# Side-chain swaps in a minibinder against 8-oxo-dGTP diphosphatase

The target is a bacterial 8-oxo-dGTP diphosphatase.

Target sequence: MLEDCLEERFEFTGCKIALICDGQILTILRDDKEDIPWPNMWELPGGGREGNETPFECVAREIYEELSIQLSKADVIWSRLYPSMLDGNKKSVFLVGRLTQEQFESIIFGDEGQGYKLVSFEEFLTSDRVVPQLQERVRDYMEESL

Starting binder: SERLRRESQRKLEDLKILVVAVREFGPDLSPETLERFFAQGRELAAGAPQWDPESRAKAPAVRRELDQAEADVRAAQ

All structures and rankings here come from computed predictions, and no affinity is measured.

## 1. Candidate E65Q

Q: What does E65Q, in helix 3, do to the starting binder?

A: Predicted affinity rises sharply. Binder E65 has no stable target contact, and Q65 only grazes target L146. So small a contact hardly explains the gain, though removing a negative charge near the target's acidic C-terminal end may help. This candidate becomes the template, the best design so far, on which further swaps are made.

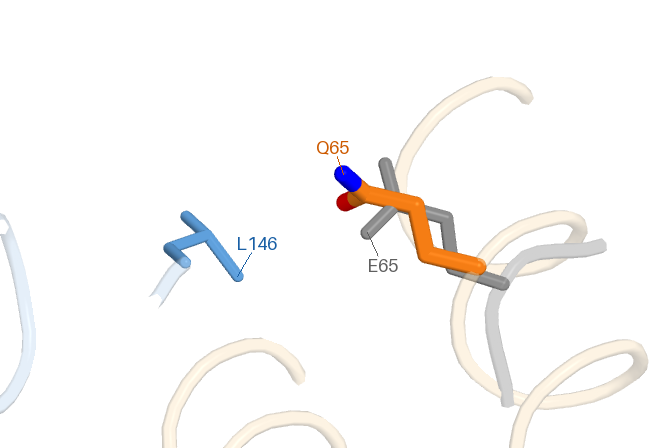
E65Q beside target L146, with the old side chain gray, the new one orange and the target blue. Only one of the repeated predictions is pictured each time, with dashes for its possible hydrogen bonds; the text follows the consensus of the predictions, so the two can differ.

## 2. Candidate E24K

Q: How does the charge reversal E24K fare in helix 1?

A: It ranks far below the template. Binder E24 makes a backbone hydrogen bond with target R98 and rests against target S145, while the K24 variant cannot be placed reliably. Repulsion from R98 is one possible cause.

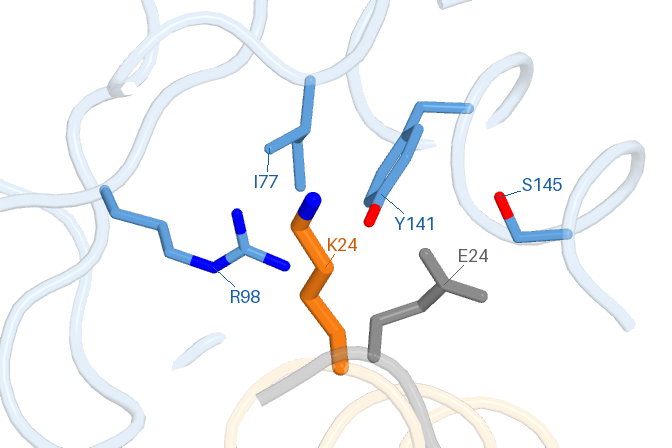
E24K overlaid on the earlier pose, near target I77, R98, Y141 and S145.

## 3. Candidate V20D

Q: What follows from V20D, in helix 1?

A: Predicted binding is greatly reduced. Binder V20 nestles against target M142, S145 and L146, and with aspartate no dependable pose emerges. Burying a charge in this largely nonpolar patch is probably costly.

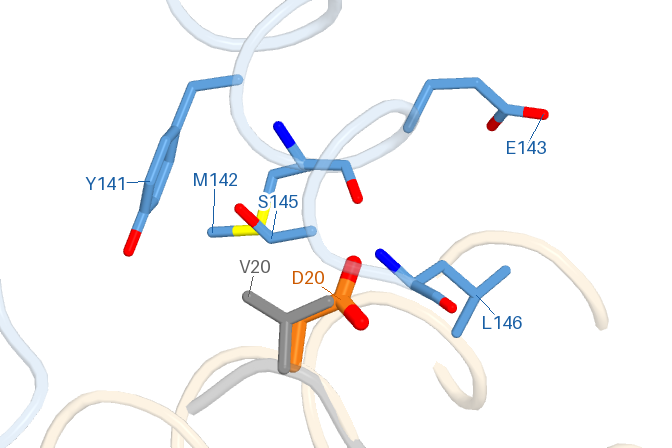
V20D overlaid on the earlier pose, facing target M142, S145 and L146.

## 4. Candidate K16M with V20I

Q: What happens when helix 1 takes both K16M and V20I?

A: Predicted affinity falls steeply. Binder K16 and V20 both lean on target L146 in the template, but the variant has no convincing placement. Isoleucine may crowd the site, or the lysine's charge may matter; the pair cannot separate these effects.

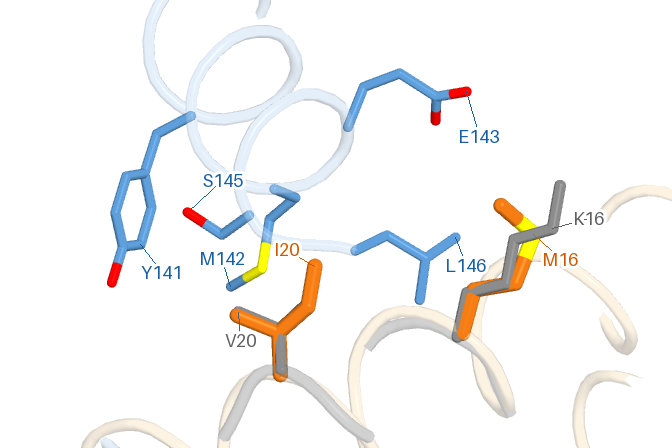
K16M and V20I overlaid on the earlier pose, near target M142, E143 and L146.

## 5. Candidate E24D

Q: How does shortening a helix 1 acid with E24D compare?

A: The candidate ranks higher and becomes the template. Binder D24 keeps the backbone hydrogen bond with target R98, packs against target I77 instead of S145, and hydrogen-bonds to target Y141. Binder K16 also gains a salt bridge to target E143, and binder V20 reaches Y141. The shorter side chain may let the helix seat more snugly.

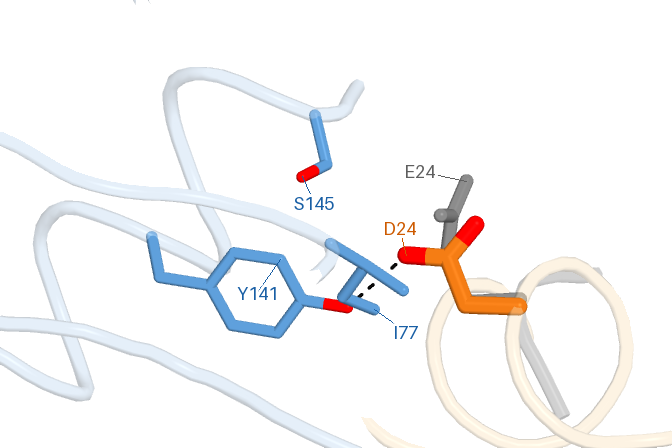
E24D with target I77, Y141 and S145.

## 6. Candidate D24F

Q: What does an aromatic ring do at the same position, in D24F?

A: The swap is expected to hurt badly. Phenylalanine cannot reproduce the hydrogen bond from binder D24 to target Y141, and the modelled complex becomes uncertain. Alongside E24K and E24D, this suggests a preference for a short acid.

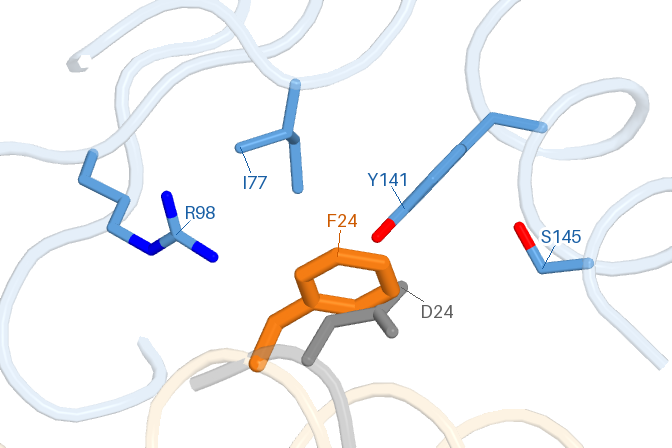
D24F overlaid on the earlier pose, among target I77, R98, Y141 and S145.

## 7. Candidate F25L

Q: Where does F25L, in helix 1, rank?

A: Far lower than the template. Binder F25 lies against target I20, I77 and R98, whereas leucine yields no trustworthy pose. Although also hydrophobic, leucine probably cannot cover this surface as a broad, flat ring does.

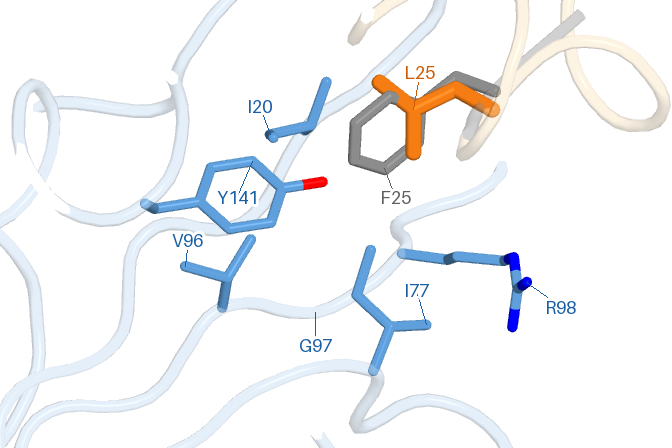
F25L with target residues including I20, I77 and R98.

## 8. Candidate R23K

Q: What comes of R23K, which keeps a positive charge in helix 1?

A: Predicted binding is improved, and the swap joins the template. Binder K23 retains the hydrogen bond to the backbone of target S145, without arginine's packing there. Binder D24 gains a hydrogen bond to S145, while binder K16 loses its salt bridge to target E143. The slimmer lysine may leave D24 more room.

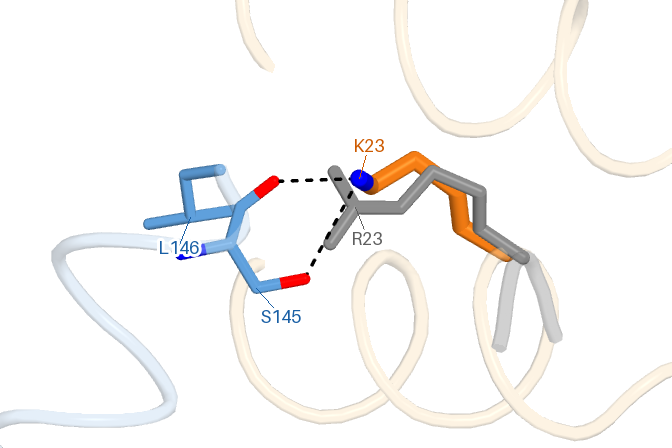
R23K beside target S145 and L146.

## 9. Candidate V20A

Q: What is the effect of V20A, a smaller side chain in helix 1?

A: It is predicted to impair binding severely. Binder V20 now contacts target Y141, M142, S145 and L146, and with alanine the placement is unreliable. A lone methyl group likely underfills the site.

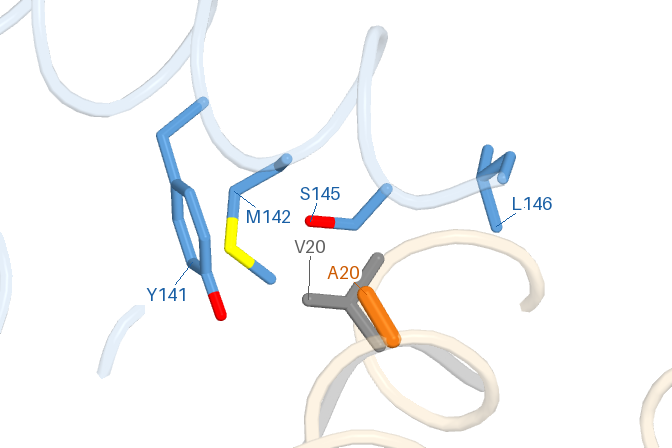
V20A against target Y141, M142, S145 and L146.

## 10. Candidate V20G with L29V

Q: How do V20G in helix 1 and L29V in the following loop fare together?

A: They rank much lower. Binder V20 packs around target M142 and binder L29 against target D22, but the variant sits differently, with G20 just brushing target K91 and V29 target E8. Losing valine's packing is a plausible cause, though neither swap is isolated.

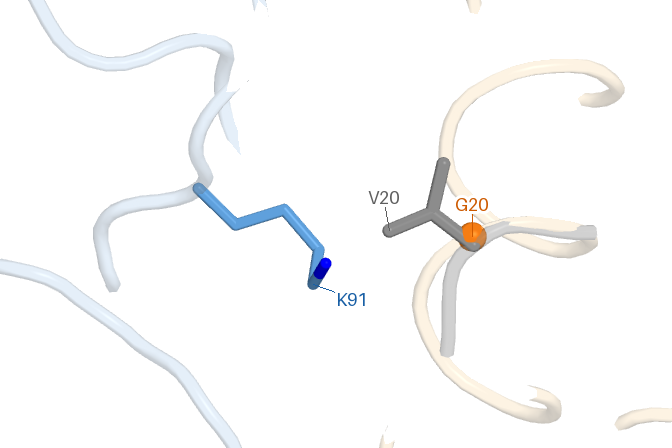
V20G near target K91, with the old binder overlaid on the new pose.

## 11. Candidate D28P

Q: What does D28P do at the end of helix 1?

A: Predicted affinity falls a long way. Binder D28 forms a salt bridge with target R98, and the proline variant finds no secure pose. Proline removes the charge and may also distort the backbone.

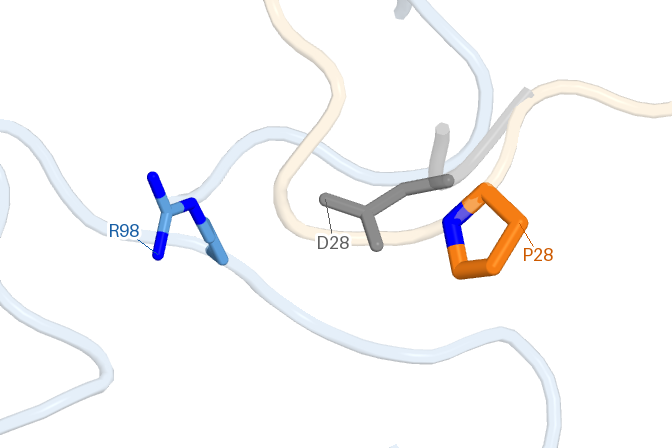
D28P beside target R98.

## 12. Candidate I17A with V20S

Q: How does the helix 1 pair I17A and V20S compare?

A: Predicted binding is strongly reduced. Binder I17 packs against target F121, E122, L125 and M142, whereas A17 merely skims target M1. Binder S20 holds none of valine's contacts, and binder D24 loses its hydrogen bond to target S145. Together the swaps appear to strip away the hydrophobic center of the interface.

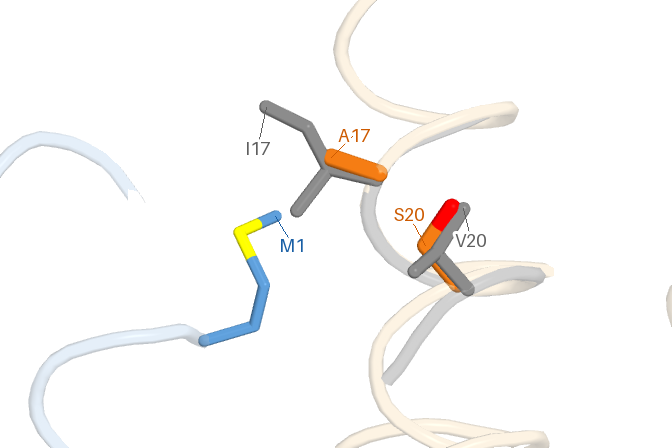
I17A and V20S with target M1, the old binder overlaid on the new pose.

## 13. Candidate L29H with Q65S

Q: What results from L29H in the loop plus Q65S in helix 3?

A: The pair is expected to hurt considerably. In the template, binder L29 rests on target D22 and binder Q65 grazes target L146. The variant's pose is too uncertain to show which swap matters.

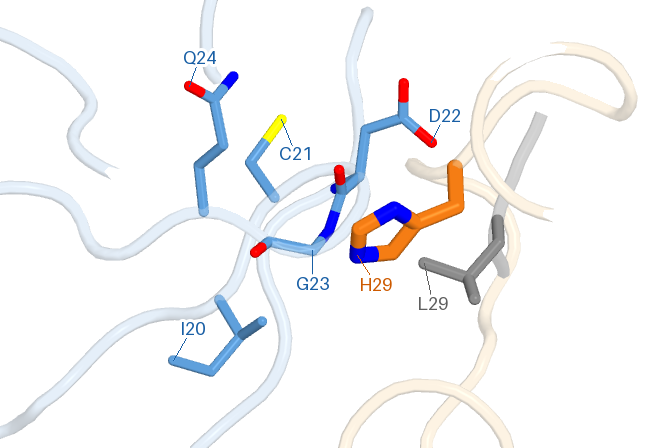
L29H overlaid on the earlier pose, near target I20, D22 and G23.

## 14. Candidate L15F

Q: What does the larger side chain of L15F do in helix 1?

A: Predicted binding is essentially unchanged, so the template keeps L15. Neither side chain makes a lasting target contact, which probably explains the tolerance.

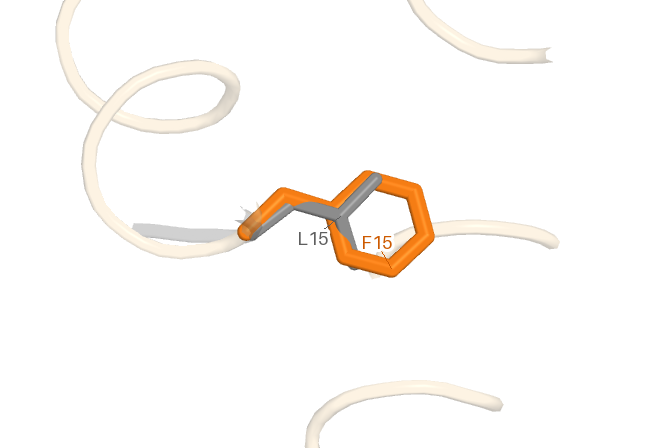
L15F, with no target residue near enough to draw.

## 15. Candidate R10Q with D28I

Q: Where does helix 1 with R10Q and D28I place the design?

A: It ranks far lower. Binder R10 has only a glancing contact with target T126, while binder D28 pairs with target R98. The variant lacks a credible pose, and as with D28P, losing the acid is a likely but unproven reason.

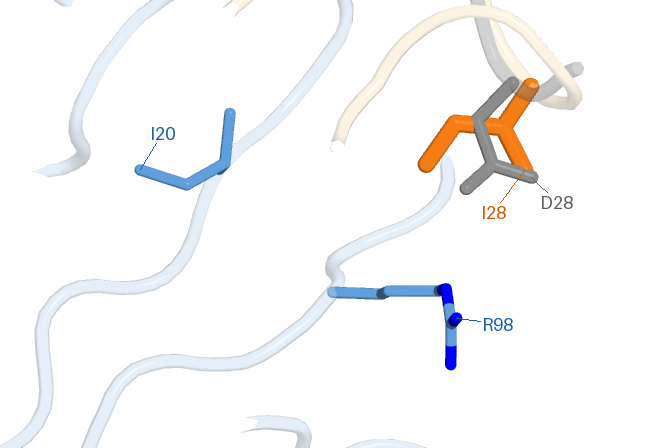
D28I overlaid on the earlier pose, near target I20 and R98.

## 16. Candidate R10E with S30D

Q: What happens with two added acids, R10E in helix 1 and S30D in the loop?

A: Predicted affinity falls sharply. Binder E10 loses arginine's faint contact with target T126. Binder D30 keeps serine's backbone hydrogen bond to target D22 but trades its other hydrogen bond for a close approach of like charges. That repulsion may dominate, although R10E could contribute.

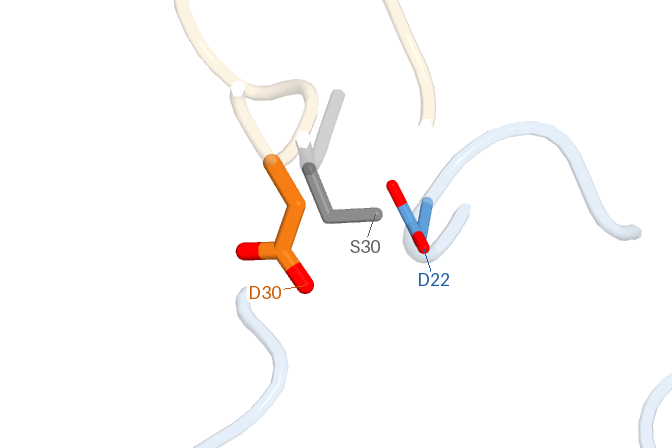
S30D beside target D22.

## 17. Candidate E13L with V62L

Q: How do E13L in helix 1 and V62L in helix 3 fare?

A: The pair is predicted to improve binding, and both enter the template. Binder E13 sits near the like-charged target E143, whereas L13 lightly meets target L125, T126 and M142. Binder L62 packs against target L146, where V62 has no stable contact, and binder K16 regains its salt bridge to E143. Less repulsion, added packing or both may be responsible.

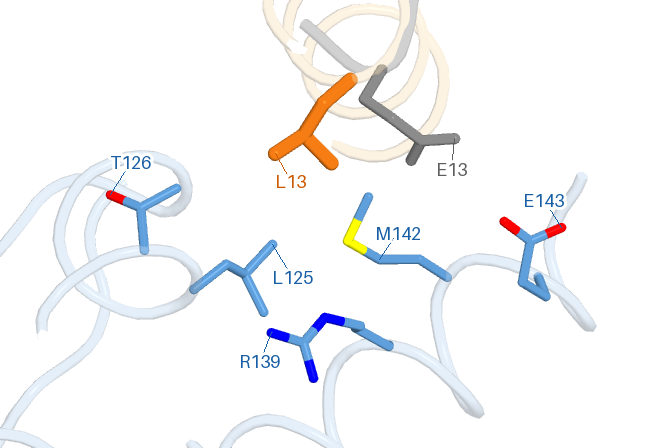
E13L with target L125, T126, M142 and E143.

## What this target wants

The best design overall is candidate 17, which carries E13L, R23K, E24D, V62L and E65Q. It ranks far above the start and has a confidently predicted interface.

Final binder: SERLRRESQRKLLDLKILVVAVKDFGPDLSPETLERFFAQGRELAAGAPQWDPESRAKAPALRRQLDQAEADVRAAQ

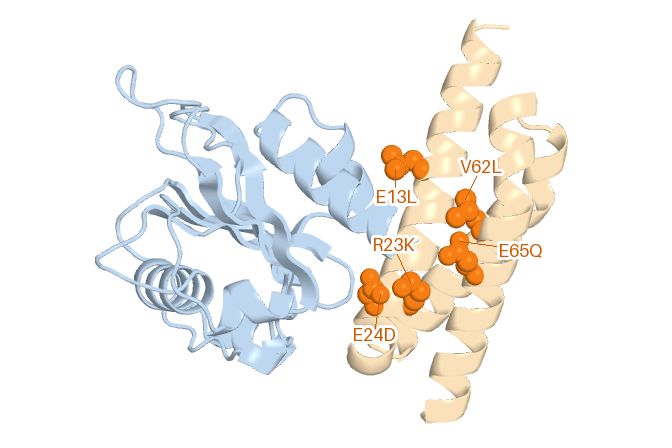
The final complex, with the target pale blue, the binder pale orange and side chains that differ from the start as orange spheres.

The predictions favor a closely fitted hydrophobic face on binder helix 1: I17 against target F121 and M142, valine at 20 against the target's C-terminal residues, and the F25 ring on target I20, I77 and R98.

Around this face, they favor matched polar partners: binder K16 with target E143, K23 with target S145, the short acid D24 with target Y141 and S145, D28 with target R98, and the hydroxyls of S30 and T33 with target D22. Neutral Q65 and, as a pair, L13 and L62 are also expected to help the binder.

The predictions argue against shrinking or charging binder position 20, putting lysine or a ring at 24, replacing the ring at 25 with leucine, or giving up the acid at 28. Binder acids close to target D22 or E143 are probably also best avoided.